An antibody Fv against an Rrf2-like transcription regulator

The site on this Rrf2-like transcription regulator poses a problem of mixed chemistry. Its helices present leucine and isoleucine side chains among lysines and an aspartate, and arginine-bearing loops lie alongside. An antibody Fv must cover the hydrocarbon while leaving the neighbouring charged and polar groups with either a partner or access to water.

Target sequence: MVRTLKDAIILSEIKETPKTSEQIAESMRISKPHVTKSLSAMKKSGLVRGRGTYIITSKGRTHFDNTLRKIDGRP

Starting Fv: VH: QVHLVQSGAEVKKPGASVKVSCKASGYSFTLYGMHWVRQAPGQRLEWMGWIFEALGLIRYSQKFQDRVTITRDTSASTAYMELSSLRSEDTAVYYCALNDVDNGSFSLDIWGQGTMVTVSS VL: DIVMTQSPDSLAVSLGERATINCKSSQNLFNDLFGRNSLAWYQQKPGQPPKLLFYWASNRASGVPDRFSGSGSGTDFTLTISSLQAEDVAVYYCHQTLWLPFTFGGGTKVEIK

Computed backbone of the complex, before any changes:
Amino acid sequence: MVRTLKDAIILSEIKETPKTSEQIAESMRISKPHVTKSLSAMKKSGLVRGRGTYIITSKGRTHFDNTLRKIDGRP
Amino acid sequence: QVHLVQSGAEVKKPGASVKVSCKASGYSFTLYGMHWVRQAPGQRLEWMGWIFEALGLIRYSQKFQDRVTITRDTSASTAYMELSSLRSEDTAVYYCALNDVDNGSFSLDIWGQGTMVTVSS
Amino acid sequence: DIVMTQSPDSLAVSLGERATINCKSSQNLFNDLFGRNSLAWYQQKPGQPPKLLFYWASNRASGVPDRFSGSGSGTDFTLTISSLQAEDVAVYYCHQTLWLPFTFGGGTKVEIK
Repeated sequence: MVRTLKDAIILSEIKETPKTSEQIAESMRISKPHVTKSLSAMKKSGLVRGRGTYIITSKGRTHFDNTLRKIDGRP
Repeated sequence: QVHLVQSGAEVKKPGASVKVSCKASGYSFTLYGMHWVRQAPGQRLEWMGWIFEALGLIRYSQKFQDRVTITRDTSASTAYMELSSLRSEDTAVYYCALNDVDNGSFSLDIWGQGTMVTVSS
Repeated sequence: DIVMTQSPDSLAVSLGERATINCKSSQNLFNDLFGRNSLAWYQQKPGQPPKLLFYWASNRASGVPDRFSGSGSGTDFTLTISSLQAEDVAVYYCHQTLWLPFTFGGGTKVEIK
């Protein structure tokens, strides 16, 4: 599940383009172990798939859109 | 360490526009959302809008929606707030401020020094 | 818009005594996405930008003295200065960050009695 703002940003990084944990960590300027831990948890929840290169799932895309809606207020 | 430096004070006539710049050192658009907040003399702080590029968000308070534009130039580490159709009640100090992604809140822990905009005829 | 109401508007407290500032929101500030109350406190001295004191209602920002504490949940929040110091004379604002636009309270001016 997405439980932090960083998790939402990680999903955003792969929303349109598959990426490695190295690519995500470099883009966000955070540790690779942090990214890998978040991706592993999201994979268990069905939000992402892949190994080495991570791809957002349709469930992950829906979850990301719901997260943004909550940030934007009560639509 | 992140520091925000804003452009200098402005004096404008009603109906004009003002564009305030906010230059960041050490700023990463991935790790921060940038907000614009104003404070009229003796009044409370008023949120105007924000840009959080990592999430694809640019949002404005409905009060300012028709008159405010927030942009950024990532290569210059600079954000801009432009307010058009100025009125005397737009006289205020305008702040840029950042929320920290690490604490997971949209609280504003880094502030620019403020830019006084005076609108008078 | 979420209305933030602070009380009192001003407060005079003797040095070393307790100052208590209240903030009420027109809506519950609990953010179910993050599991926290989306409420911040700021201190503002004349001619200066605000300084963050607390986020998530009770989480202390870096460099904030231990005499400051933030508490409360839902719609009712409190900022407490356990032993007022001369440098604590300022205006204090609460701020909700649950729903856009992120709104501020009207402020509480703290003075030495």

Residues are numbered sequentially along each chain, not by an antibody convention. All structures and outcomes described here come from computation, and none from experiment.

In the starting model, heavy-chain CDR-H2 lies against target L5, A8, I9, L68 and I71, while light-chain loops reach target R3 to L5 and the stretch from T67 to R74. Salt bridges join heavy-chain R59 to target D72, heavy-chain D102 to target K6, and light-chain D32 to target K70. Each trial is compared with the parent, the best design up to that point.

1. Heavy-chain L55R is expected to be a much weaker binder than the parent. The leucine, in CDR-H2, rests against target A8, I9 and L68, whereas the arginine variant cannot be placed reliably on the target. The likely cause is the cost of stripping water from a charged group among side chains that cannot compensate it. Leucine stays.

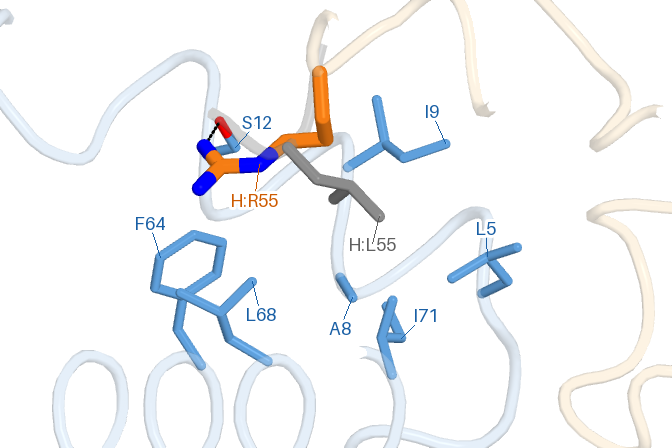
Heavy-chain L55R near target A8, I9 and L68, with the old side chain gray, the new one orange and target residues blue. Only one of the repeated predictions is pictured each time, with dashes for its possible hydrogen bonds; only those that persist from model to model count as bonds in the text.

2. Heavy-chain L31G + heavy-chain L57F + light-chain L100G gives a design expected to bind more weakly. In the parent, these leucines touch target M28, L68 and D72 respectively. The variant has no dependable binding geometry. Glycine removes side-chain surface and loosens a loop, and phenylalanine needs more room, but the loss cannot be assigned to any one change. None is kept.

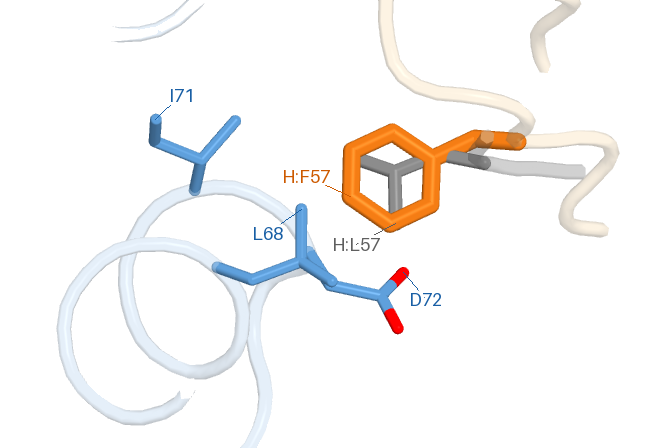
Heavy-chain L57F with target L68, I71 and D72.

3. With heavy-chain R59P, predicted binding falls sharply. The arginine of CDR-H2 lies against target D72 and forms a salt bridge with it; with proline, the arrangement of the complex becomes uncertain. Proline removes the charge and also restricts the backbone, so lost pairing and local distortion are both plausible explanations. The parent stands.

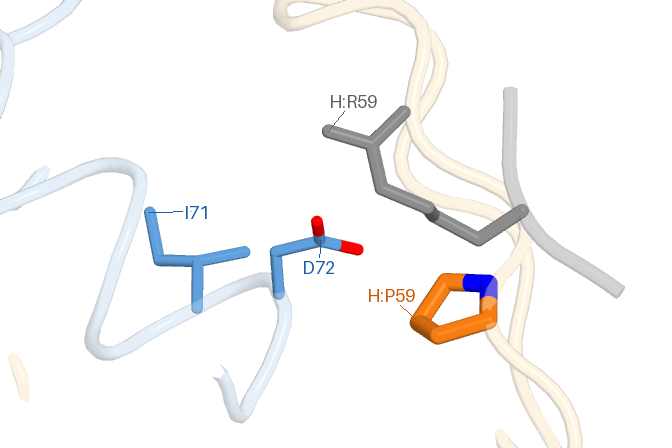
Heavy-chain R59P beside target I71 and D72.

4. Light-chain D32N leaves expected binding essentially unchanged. The CDR-L1 aspartate forms a salt bridge with target K70, which the neutral asparagine only grazes. This ion pair seems to contribute little overall, perhaps because water solvates the two charges about as well as they satisfy each other. The change is not adopted.

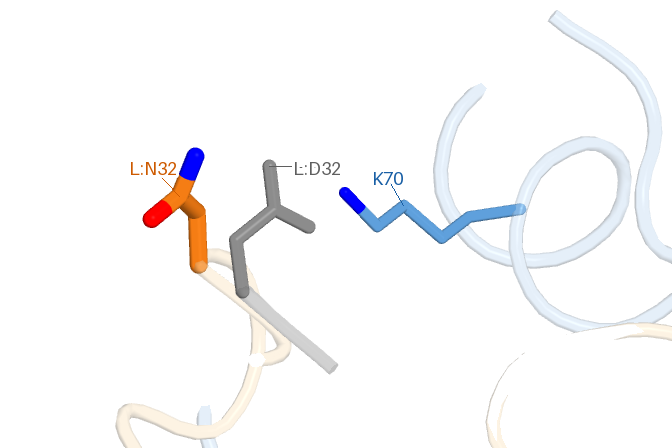
Light-chain D32N and target K70.

5. Heavy-chain A54H + light-chain L33Y is expected to be a weaker binder. The histidine keeps the alanine's contact with target I9 and adds contact and a hydrogen bond with target E13, but the backbone hydrogen bond to target S12 disappears. The tyrosine retains the leucine's contacts with target T67 and K70 and hydrogen-bonds to T67 and, through a backbone group, to target R3. Meanwhile, light-chain F34 leaves target T4. The new bonds may not repay the cost of accommodating larger side chains, and both changes are dropped.

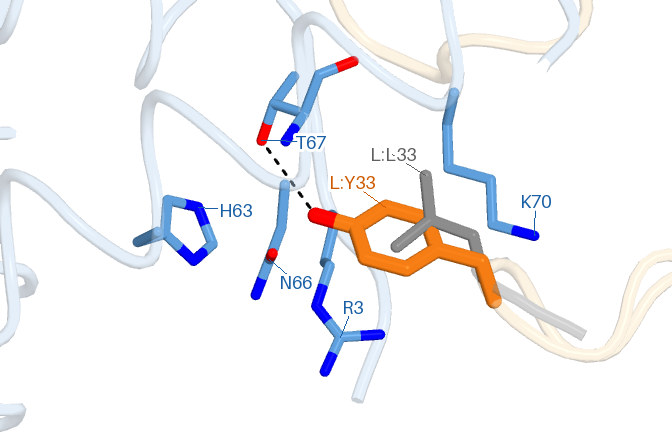
Light-chain L33Y near target R3, T67 and K70, with the old binder superimposed on the new pose.

6. For heavy-chain T30D, the prediction is about level with the parent. Neither threonine nor aspartate at this CDR-H1 position holds a lasting contact with the target, so the added charge probably remains in water. Elsewhere, light-chain L100 gains contact and a backbone hydrogen bond with target I71, while heavy-chain L55 loses target L68. The parent is retained.

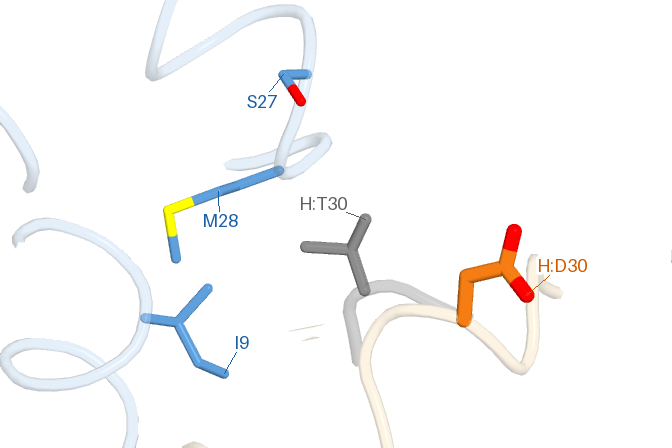
Heavy-chain T30D with target I9, S27 and M28.

7. Heavy-chain L31P + heavy-chain L57I + light-chain F34L is expected to bind far more weakly. The original residues meet target M28, L68 and the R3 to L5 segment, respectively, and the variant yields no trustworthy model of the complex. Proline could distort CDR-H1, and leucine offers less surface than phenylalanine, but the three changes cannot be judged separately. The set is discarded.

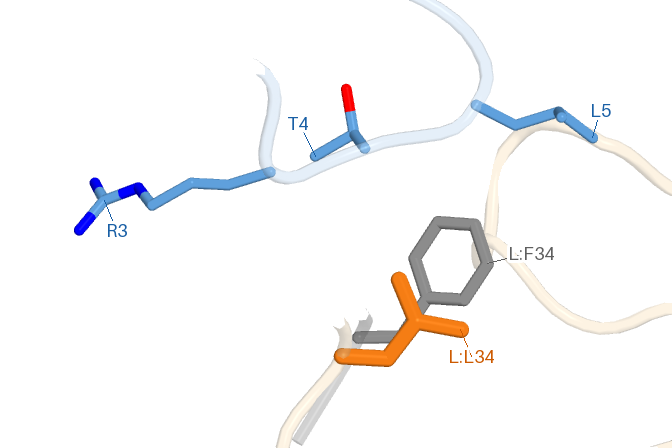
Light-chain F34L beside target R3, T4 and L5, with the variant superimposed on the earlier design's pose.

8. Heavy-chain S28T + heavy-chain G104N is expected to be a stronger binder. In CDR-H3, a glycine that merely brushes target L5 gives way to an asparagine that lies against target T4 and hydrogen-bonds to the backbone of L5. In CDR-H1, the serine's marginal contact with target R29 fades. An amide suits an exposed peptide group, making the asparagine the likelier contributor, although it is not tested alone. Both changes enter the parent.

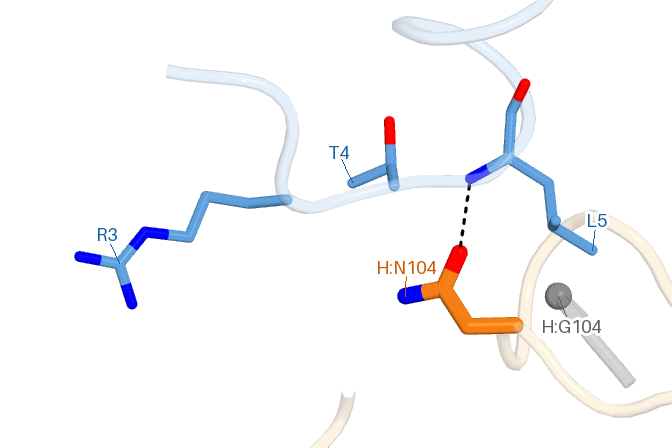
Heavy-chain G104N with target R3, T4 and L5.

9. Heavy-chain Y27F + heavy-chain L55F + light-chain L33M makes little difference to predicted binding. F55 keeps the leucine's contacts with target A8, I9 and L68 and extends to target F64 and I71. However, F27 lacks the tyrosine's contact with target R29, M33 holds target T67 but releases K70, and heavy-chain F52 loses target I9. The nonpolar patch appears to accept a phenyl ring, though gains and losses may be cancelling. Nothing is carried forward.

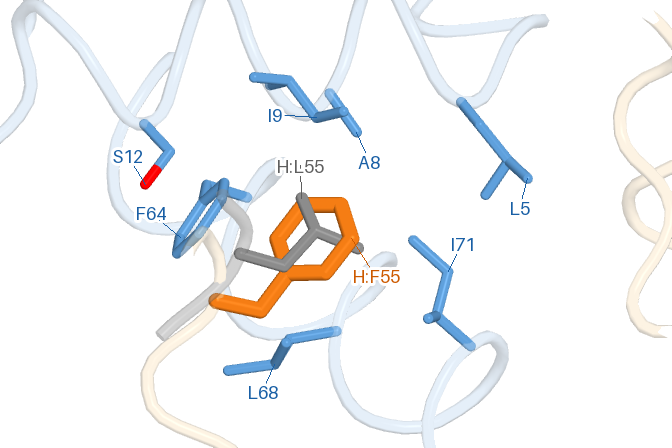
Heavy-chain L55F among target A8, I9, F64, L68 and I71.

10. A weaker binder is expected from heavy-chain L31R + heavy-chain F52L + light-chain W99F. Leucine 31 covers target I9 and M28, whereas arginine only skims target M28 and R29. The smaller L52 loses target I9, and heavy-chain V101 leaves target K6. F99 broadens the CDR-L3 contact from target G73 to R74 and P75, and heavy-chain L55 and light-chain L100 gain target F64 and G73 respectively. Uncovering I9 may outweigh these additions, and the parent remains.

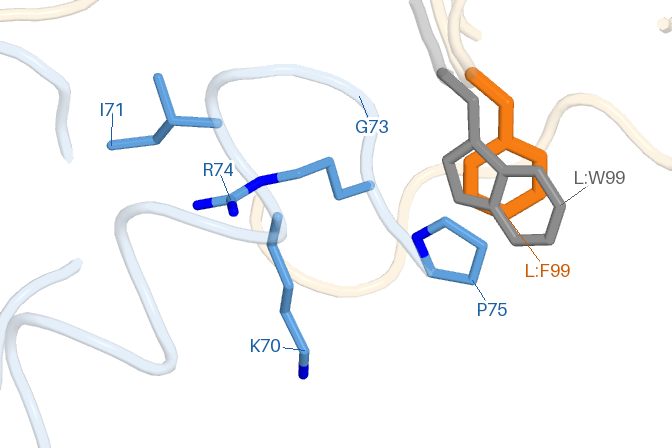
Light-chain W99F near target G73, R74 and P75.

11. Heavy-chain L57I + light-chain N31H + light-chain L100S raises the expected binding strength. The isoleucine keeps target L68 and also meets D72. H31, unlike the asparagine it replaces, engages target K70 and hydrogen-bonds to its backbone. S100 trades the leucine's nonpolar contact with target D72 for a hydrogen bond to that residue's backbone. Heavy-chain T28 and L55 also reach target R29 and F64 respectively. Polar groups plausibly suit the backbone at this helix end, but the credit is shared, and all three changes are kept. The presence of L57I in trial 7 shows why a group's outcome cannot be applied to each member.

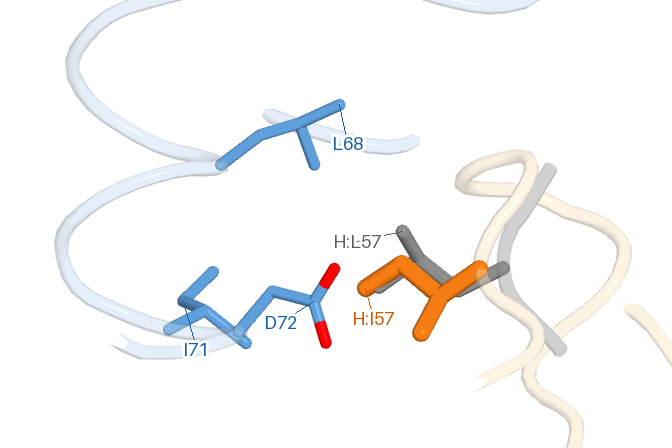
Heavy-chain L57I with target L68, I71 and D72.

12. Heavy-chain F52W is expected to be a stronger binder than its parent. The phenylalanine touches target I9, whereas the larger indole spans target L5 and I71, probably giving better cover to hydrocarbon from separate helices. Heavy-chain W50 gains a hydrogen bond to target D72, light-chain W99 reaches target P75, and light-chain S100 moves its hydrogen bond to the backbone of target G73. Heavy-chain T28 and V101 lose target R29 and L5 respectively. This single change defines the new parent.

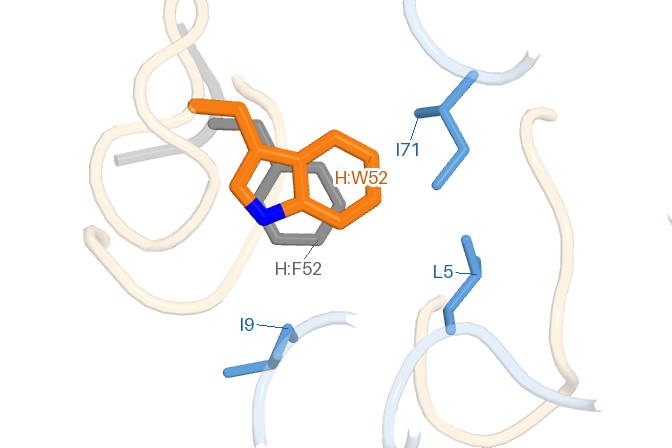
Heavy-chain F52W beside target L5, I9 and I71.

13. Heavy-chain I57L + heavy-chain S105D is expected to weaken binding greatly. The restored leucine keeps target L68 but loses D72, while position 105 in CDR-H3 has only a glancing contact with target L5 before and after. Heavy-chain W50 loses its hydrogen bond to target D72, and heavy-chain W52 and L55 both leave target I71. Isoleucine's branching may support this cluster, or the new charge near L5 may disturb it. Neither change is retained.

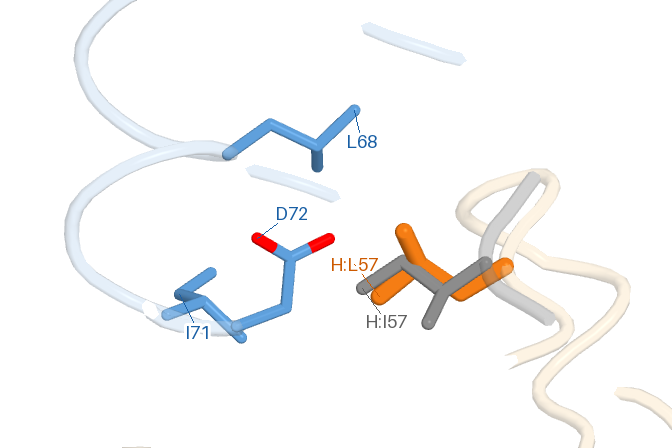
Heavy-chain I57L with target L68, I71 and D72.

14. Heavy-chain L55Y + heavy-chain N104D + heavy-chain F106Y is expected to be a much weaker binder. In the parent, L55 meets target A8, I9, F64 and I71, N104 bonds to the backbone of target L5, and F106 touches target L5 and I71. No convincing complex emerges for the variant. The tyrosines may bury unpaired hydroxyls, and aspartate cannot donate a hydrogen bond as an amide can; any of these could contribute. The parent is unchanged.

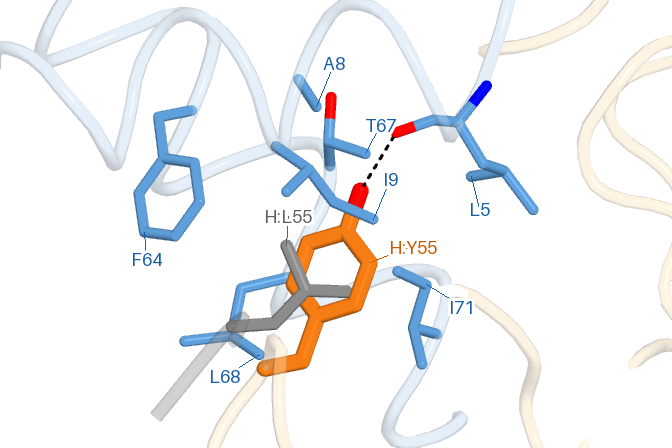
Heavy-chain L55Y among target A8, I9, F64, L68 and I71.

15. Heavy-chain F106L improves predicted binding. The leucine in CDR-H3 keeps the phenylalanine's contact with target L5 and gives up I71, which light-chain L33 now reaches. Light-chain S100 gains contact with target G73 while losing a hydrogen bond to its backbone. The contacts alone do not explain the gain, though a smaller nonpolar side chain may relieve crowding. The change passes into the parent.

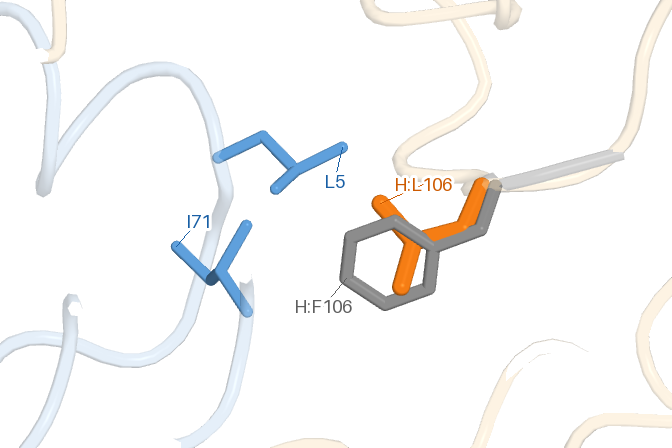
Heavy-chain F106L with target L5 and I71.

16. Heavy-chain R59W + light-chain D32E + light-chain F34L lowers expected binding substantially. Tryptophan removes a like-charge approach to target R74 but forfeits the salt bridge to target D72, which it scarcely reaches. E32 loses the pairing with target K70, while L34 still meets target L5. Light-chain S100 gains a backbone hydrogen bond with target R74, but heavy-chain W50 loses its bond to D72, heavy-chain I57 leaves D72, and heavy-chain W52 leaves target I71. Trials 3 and 4 point to the arginine as the likelier cause, without proving it. All three changes are set aside.

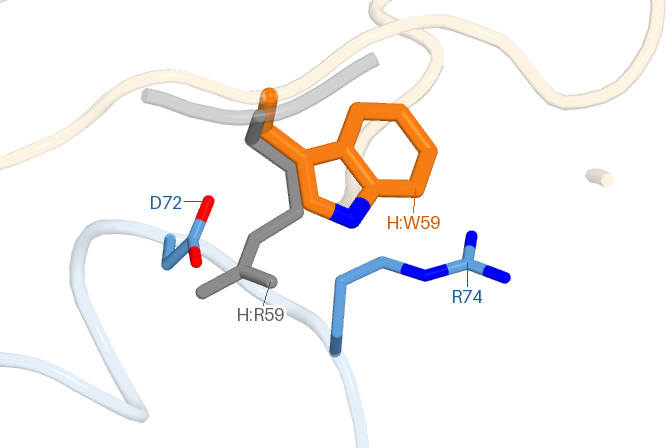
Heavy-chain R59W beside target D72 and R74.

The best design overall comes from trial 15. It carries heavy-chain S28T + F52W + L57I + G104N + F106L and light-chain N31H + L100S. Its interface is modelled with confidence, and it is expected to be a far stronger binder than the starting Fv.

Final Fv: VH: QVHLVQSGAEVKKPGASVKVSCKASGYTFTLYGMHWVRQAPGQRLEWMGWIWEALGIIRYSQKFQDRVTITRDTSASTAYMELSSLRSEDTAVYYCALNDVDNNSLSLDIWGQGTMVTVSS VL: DIVMTQSPDSLAVSLGERATINCKSSQNLFHDLFGRNSLAWYQQKPGQPPKLLFYWASNRASGVPDRFSGSGSGTDFTLTISSLQAEDVAVYYCHQTLWSPFTFGGGTKVEIK

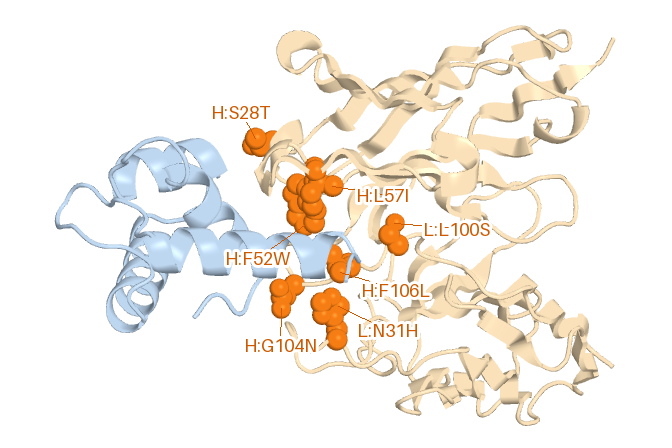
The final complex, with the target pale blue, the binder pale orange and side chains that differ from the start shown as orange spheres.

The predictions favor nonpolar cover, fitted by shape, over target L5, A8, I9, F64, L68 and I71: tryptophan at heavy-chain 52, leucine at 55 and leucine rather than phenylalanine at 106. Target D72 is best served by heavy-chain R59, supported by W50 and I57. Around this core, the favored designs offer neutral polar groups to the target backbone, with heavy-chain N104 at L5, light-chain H31 at K70 and light-chain S100 at G73, although these and I57 are supported only in combination. Heavy-chain D102 pairs with target K6 throughout the comparison of start and finish but is untested, and the charge on light-chain D32 appears dispensable.

The predictions argue most directly against arginine at heavy-chain 55 and proline at heavy-chain 59. Less certainly, they disfavor hydroxyls in the nonpolar core, acidic residues at heavy-chain 104 and 105, enlarging heavy-chain A54 together with light-chain L33, and replacing the leucine at heavy-chain 31 that covers target M28.